Student: The target is DNA topoisomerase IV subunit A from Flavobacteriia.

Target sequence: MKKLLYIILPAFLLVACYSQERNCADFKTGKFRFETTIDGKTQITELTRTDSLQTETYNGKTTQASVRWLNDCEFVLKDLEATSKEEKESIHMKILTTKDNAATVEYSIVGDTHKQKGTVTKLN

Starting minibinder: MDEELKKMLRMLEELKNGPLPGSMSMFLDFFSGYVNEAKDDPESKEKAKRLAKRFEKFLEEAQ

Tutor: All structures and effects on binding here are computed predictions, not measurements.

Student: Binder M26 rests against target F34, I91, M93 and Y107, binder D29 hydrogen-bonds to target T36 and Y107, and binder R50 pairs with target E89. Does M26->A/D29->R/R50->W leave binding unchanged?

Tutor: No, predicted binding goes down, so the starting design remains our baseline. No reliable pose emerges. Shrinking a hydrophobic side chain, reversing a charge and removing a salt bridge could each contribute.

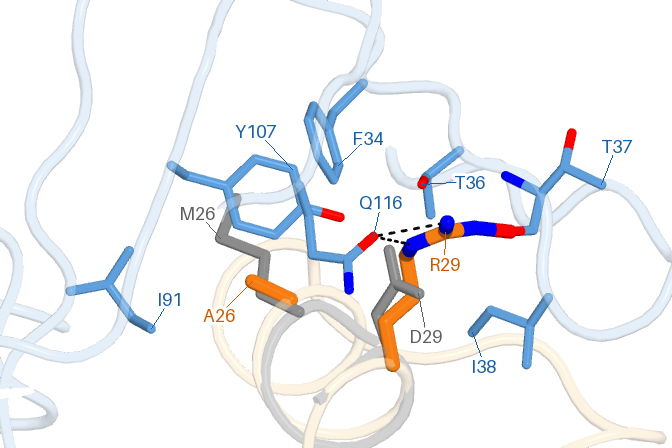
D29->R and M26->A near target F34, T36 and Y107, with old side chains gray, new ones orange and target residues blue. Here and below, any dashes link polar atoms that lie close in one sampled model; the text counts only contacts that most of the models share.

Student: Binder P19 touches target Y58, and binder F30 nestles among target residues 107–109 and 114–116. Any binding benefit from P19->F/F30->Y?

Tutor: None, it's a predicted liability, and the mutant's placement is uncertain. The added hydroxyl may not suit that snug site, or the loop may need proline's rigidity.

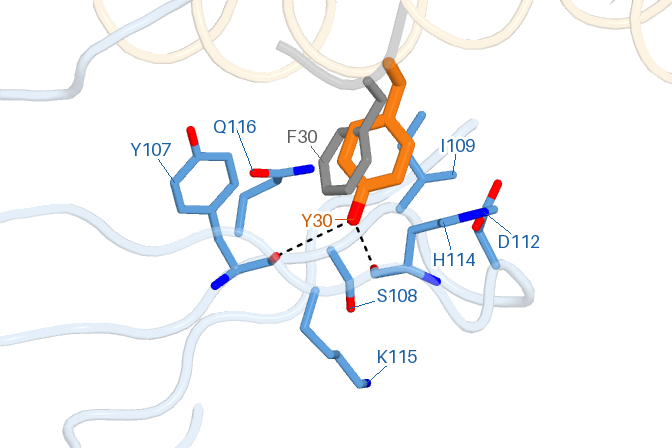
F30->Y beside target Y107, I109, H114 and Q116.

Student: Binder P21 touches target Y58, binder M26 the hydrophobic patch around target M93, and binder R54 the backbone of target E87. Would P21->Y/M26->L/R54->E bind any differently from the baseline?

Tutor: Yes, more weakly in the prediction, with no dependable pose. Glutamate might be repelled by target E87, but the three effects can't be separated.

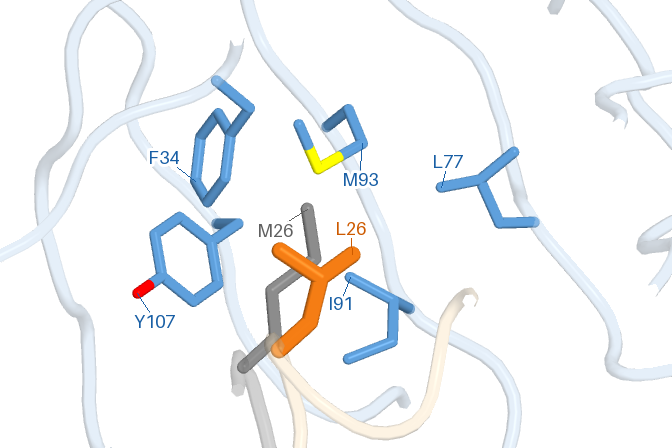
M26->L among target F34, I91, M93 and Y107.

Student: Binder M26 occupies that patch, while binder L51 grazes target E89 and I109. With M26->L/L51->R, would the complex be more or less stable?

Tutor: Less stable, as modelled. The leucine misses target M93. The new arginine forms a salt bridge with target E89, but binder R50 loses its own, so the mutant seems to give up packing for no extra charge pairing.

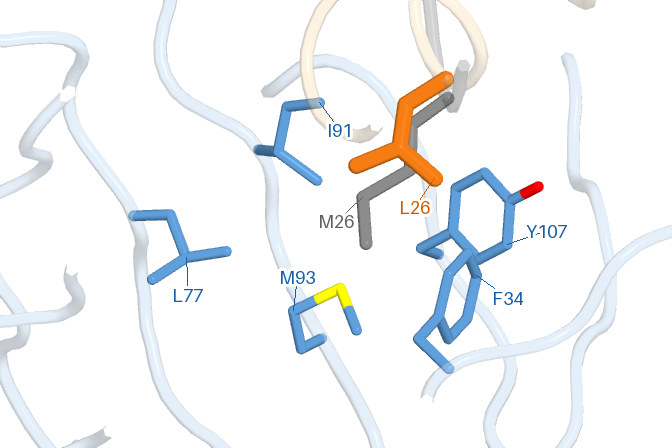
M26->L with target F34, L77, I91, M93 and Y107.

Student: Binder L20 only brushes target Q43, T45 and Y58. What would you expect L20->M to do to binding strength?

Tutor: Probably nothing, by the prediction, so the baseline stays. Methionine makes the same glancing contacts, suggesting that neither side chain contributes much from this loop.

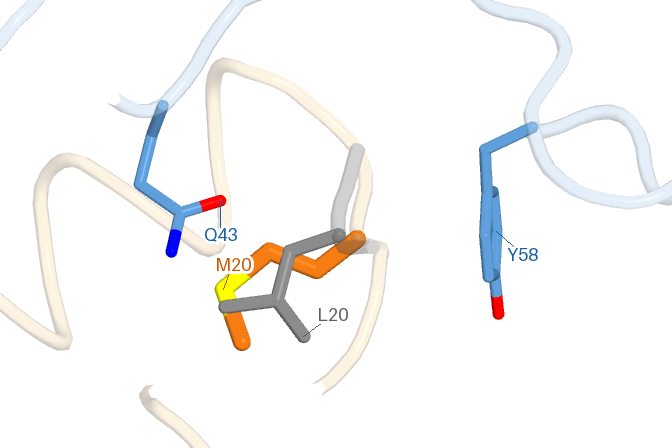
L20->M near target Q43 and Y58.

Student: Binder P21 touches target Y58, the backbone of binder S23 bonds to target E56, and binder D29 bonds to target T36 and Y107. What happens with P21->V/S23->K/D29->L?

Tutor: Binding is predicted to deteriorate, and no clear pose remains. One possible cause is that leucine cannot replace aspartate's hydrogen bonds.

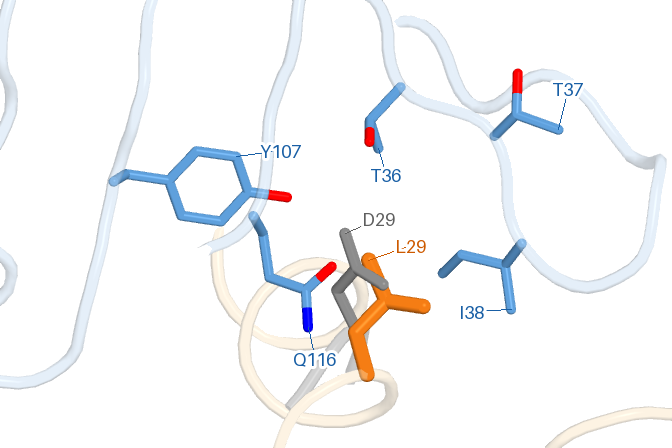
D29->L near target T36, I38 and Y107.

Student: Binder S25 touches target Q43, and binder D29, besides making those bonds, leans on target I38 and Q116. Does S25->I/D29->H leave binding unchanged?

Tutor: No, predicted binding goes up, and this becomes the baseline. Isoleucine adds contact with target F34 and T45. Histidine keeps both hydrogen bonds and adds others to target Q116 and the T37 backbone. Both may help, one by burying hydrophobic surface, the other by offering a ring that both packs and bonds.

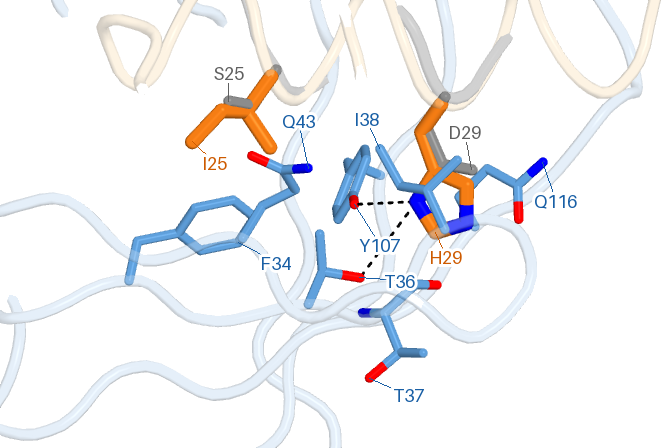
S25->I/D29->H with target F34, T36, Q43, Y107 and Q116.

Student: Binder G33 has no lasting contact with the target. Any benefit from G33->L?

Tutor: Yes, a predicted benefit, and it joins the baseline. Leucine settles against target H114, although the hydrogen bonds from binder H29 to target T36 and binder E37 to target H114 disappear. It probably fills unused space, and it also favors a helix more than glycine does.

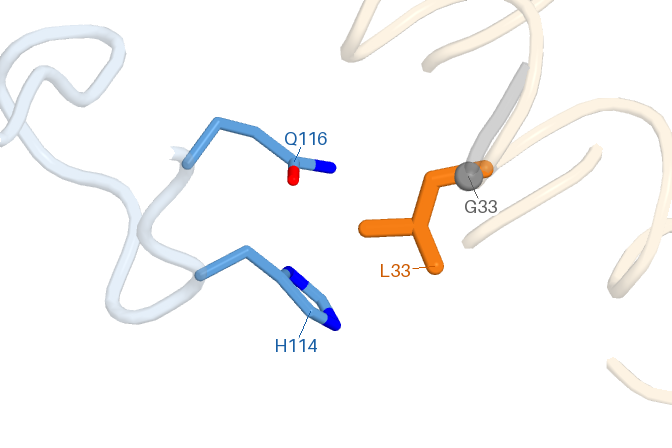
G33->L beside target H114 and Q116.

Student: Binder P21 lies against target E56 and Y58, while binder R54 touches target E87 and bonds to the E89 backbone. Would P21->W/R54->Y bind any differently?

Tutor: Yes, more weakly, as computed. Tryptophan meets target K61 instead, and tyrosine bonds to target D79 while still touching E87. The rings find partners, but apparently don't make up for proline's fit or arginine's charge near an acidic stretch.

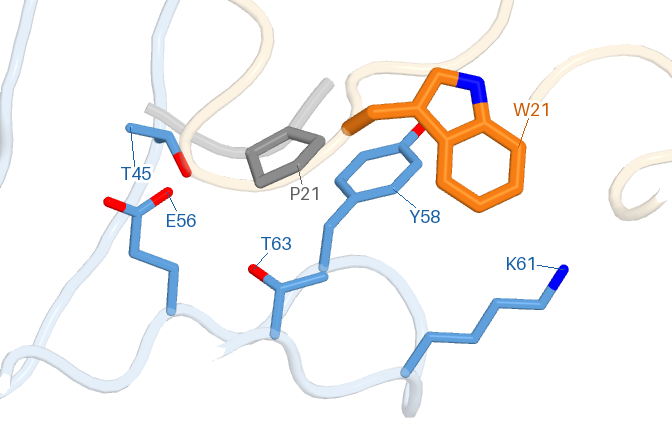
P21->W near target E56, Y58 and K61.

Student: Binder I25 contacts target F34, Q43 and T45. Binder R54 and K57 both meet target E87, the lysine through a salt bridge. Would I25->S/R54->H/K57->H make the complex more or less stable?

Tutor: Far less stable, in the prediction. Serine only skims the target. Binder H54 bonds to target D79 and the E87 backbone, while binder H57 just touches target T83. Losing hydrophobic packing and positive charge together may explain the size of the drop.

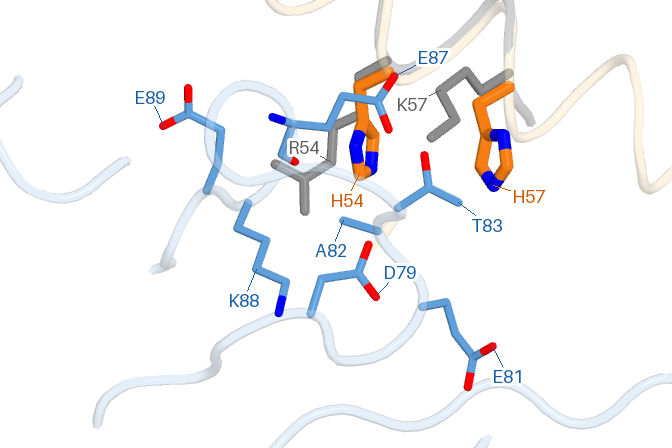
R54->H and K57->H near target D79, T83 and E87.

Student: Binder L28 rests on target I38, and binder R54 reaches target E87 and E89. What would you expect from L28->S/R54->K?

Tutor: I'd expect much weaker binding. The pose shifts: serine still touches target I38 and bonds to Y107, but lysine finds no steady partner. Charge alone may not replace arginine's reach and hydrogen bonding, though the lost leucine could equally be responsible.

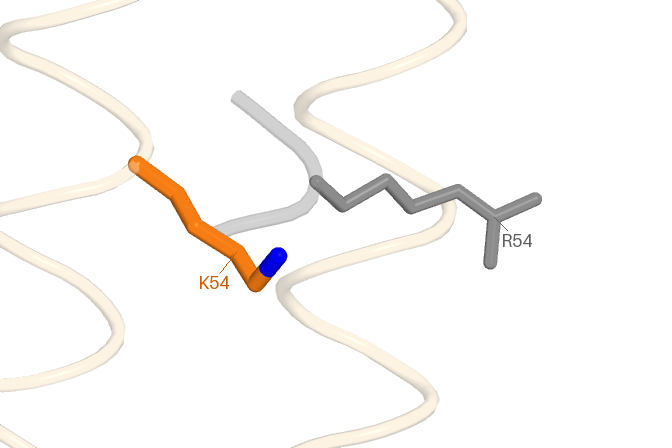
R54->K, with the old binder laid onto the new pose and no target residue close enough to draw.

Student: Binder R50 contacts target E86 and forms a salt bridge with target E89. What happens when the binder carries R50->K?

Tutor: Predicted binding stays level, and the baseline keeps arginine. Lysine preserves the salt bridge without the packing, so a positive charge seems sufficient here.

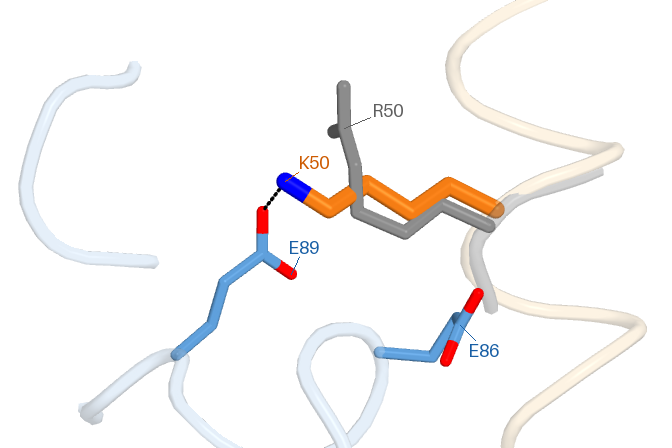
R50->K with target E86 and E89.

Student: Binder L33 touches target H114, and binder F58 touches target Y58. Does L33->F/F58->R leave binding unchanged?

Tutor: Yes, essentially unchanged as modelled, so neither is adopted. Each keeps its partner, and arginine adds a hydrogen bond to target Y58. These sites may accept various large side chains, unless opposing effects cancel.

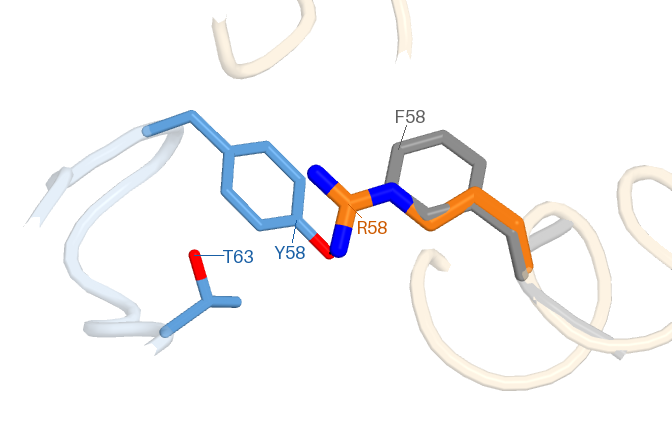
F58->R near target Y58 and T63.

Student: Binder L20 grazes target T45 and Y58, while binder I25 covers target F34, Q43 and T45. Any benefit from L20->Q/I25->V?

Tutor: None, it's a predicted liability. Glutamine makes a backbone hydrogen bond to target T45, but valine no longer reaches that residue. Being one carbon shorter than isoleucine may cost it useful packing.

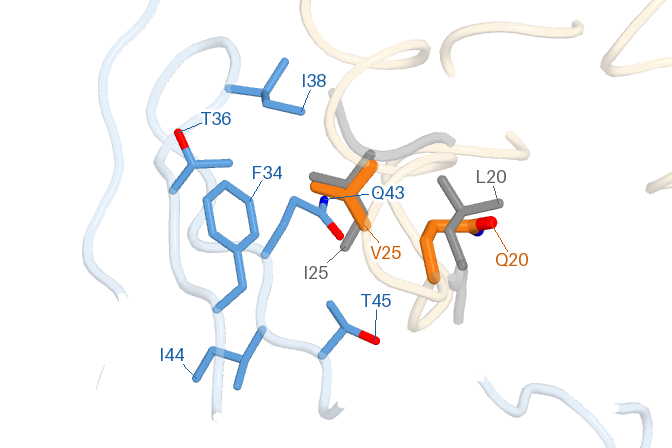
L20->Q/I25->V near target F34, Q43 and T45.

Student: Binder P21 touches target E56 and Y58, and binder H29 bonds to target Y107, Q116 and the T37 backbone. Would P21->V/H29->Y bind any differently from the baseline?

Tutor: Yes, far more weakly by prediction, with no trustworthy pose. Tyrosine may be too long for histidine's bonding network, and losing proline may loosen the loop.

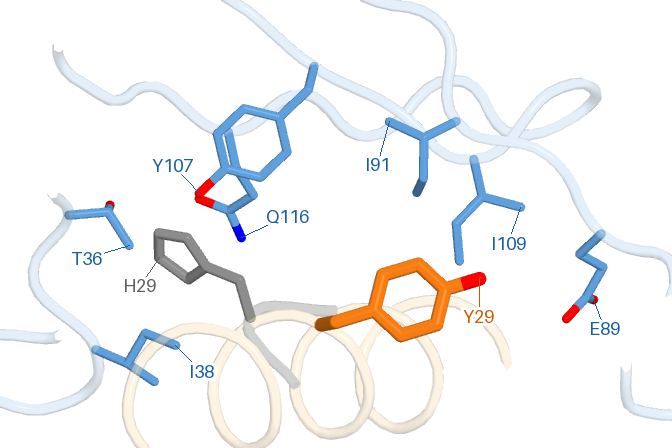
H29->Y, with the mutant laid onto the earlier design's pose, near target T36, Y107 and Q116.

Student: Binder I25 spans target F34, Q43 and T45, while binder Y34 touches target I109 and bonds to D112. With I25->V/Y34->T, is the complex more or less stable?

Tutor: Much less stable, as computed. Valine retains only target Q43, and threonine makes no lasting contact. Shortening both probably loosens the central helix's hold at two separate points.

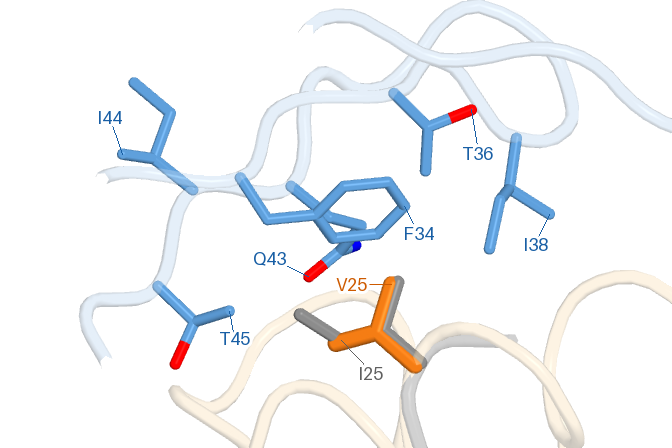
I25->V beside target F34, Q43 and T45.

Student: The backbone of binder G22 bonds to target E56, binder M26 sits in the hydrophobic patch, and binder K47 pairs with target D112. What would you expect from G22->A/M26->I/K47->R?

Tutor: Much stronger predicted binding, making this the baseline. Alanine rests on target E56, and arginine adds packing to the salt bridge with target D112. Isoleucine keeps target F34, I91, Y107 and M93, the last of which leucine missed. A steadier helix and a less flexible hydrophobic anchor are plausible reasons, but no single mutation can take the credit.

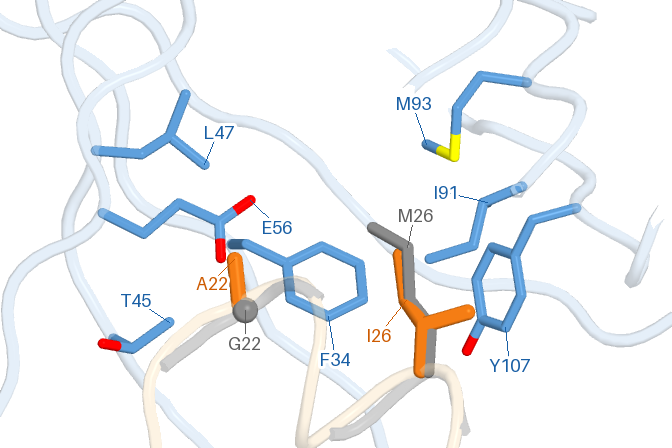
G22->A and M26->I with target F34, E56, I91, M93 and Y107.

Student: The backbone of binder A62 hydrogen-bonds to target K61. What happens with A62->M?

Tutor: Predicted binding deteriorates. Methionine lies against target Y58, the bond disappears, and contacts around binder P19 and A22 rearrange. The extra bulk seems to disturb more than it adds.

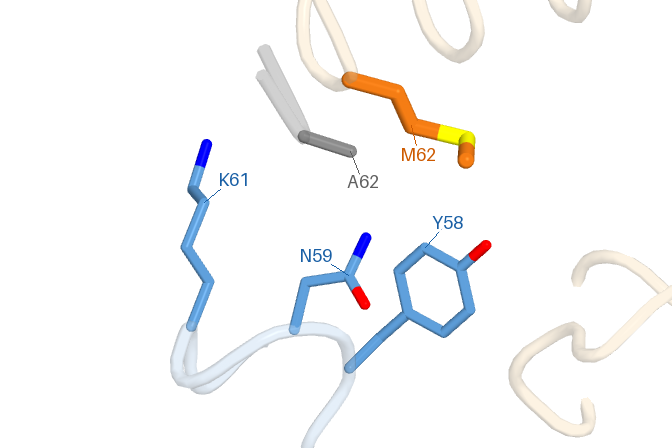
A62->M near target Y58, N59 and K61.

Student: Binder S23 bonds to target E56 through both backbone and side chain, and binder H29 bonds to target T37, Y107 and Q116. Does S23->L/H29->D leave binding unchanged?

Tutor: No, predicted binding goes down. Leucine reaches target D79 but keeps only the backbone bond to E56, and aspartate hydrogen-bonds only to target Y107. The thinner polar network is the likely cause.

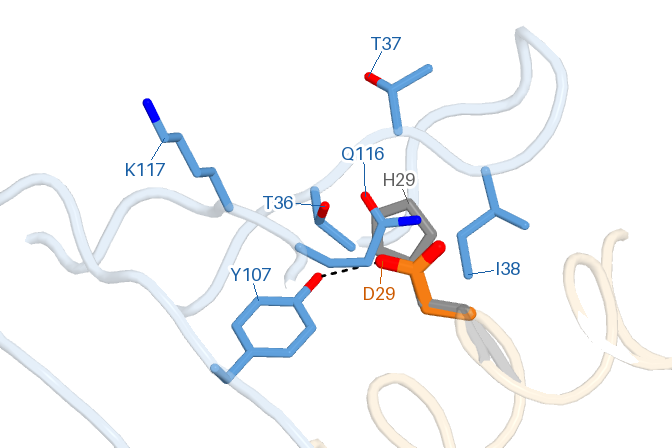
H29->D with target T36, T37, Y107 and Q116.

Student: Which design comes out best, and what does this target want from a binder?

Tutor: The best carries G22->A/S25->I/M26->I/D29->H/G33->L/K47->R and is predicted to bind far better than the start.

Final sequence: MDEELKKMLRMLEELKNGPLPASMIIFLHFFSLYVNEAKDDPESKERAKRLAKRFEKFLEEAQ

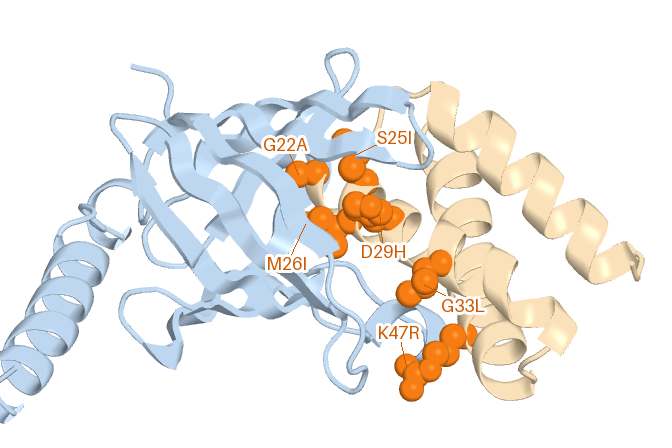
The final complex, with the target pale blue, the binder pale orange and side chains that differ from the start as orange spheres.

Tutor: The predictions favor a central helix with hydrophobic side chains that fit closely: binder I25 and I26 around target F34, binder F27 and F30 against target I109, and a large residue at binder position 33 on target H114. They also favor a small residue at binder position 22, and hydrogen bonds from binder S23, H29 and Y34 to target E56, Y107 and D112 respectively. On the binder's third helix, positive charges at 47, 50, 54 and 57 suit target D112, E89 and E87.

They disfavor shrinking binder residues 25, 28 or 34, placing alanine or leucine at 26, replacing H29, R54 or the loop prolines, and adding bulk at 62. Apart from the last, these cautions rest on combined mutations, so each position's own share remains uncertain.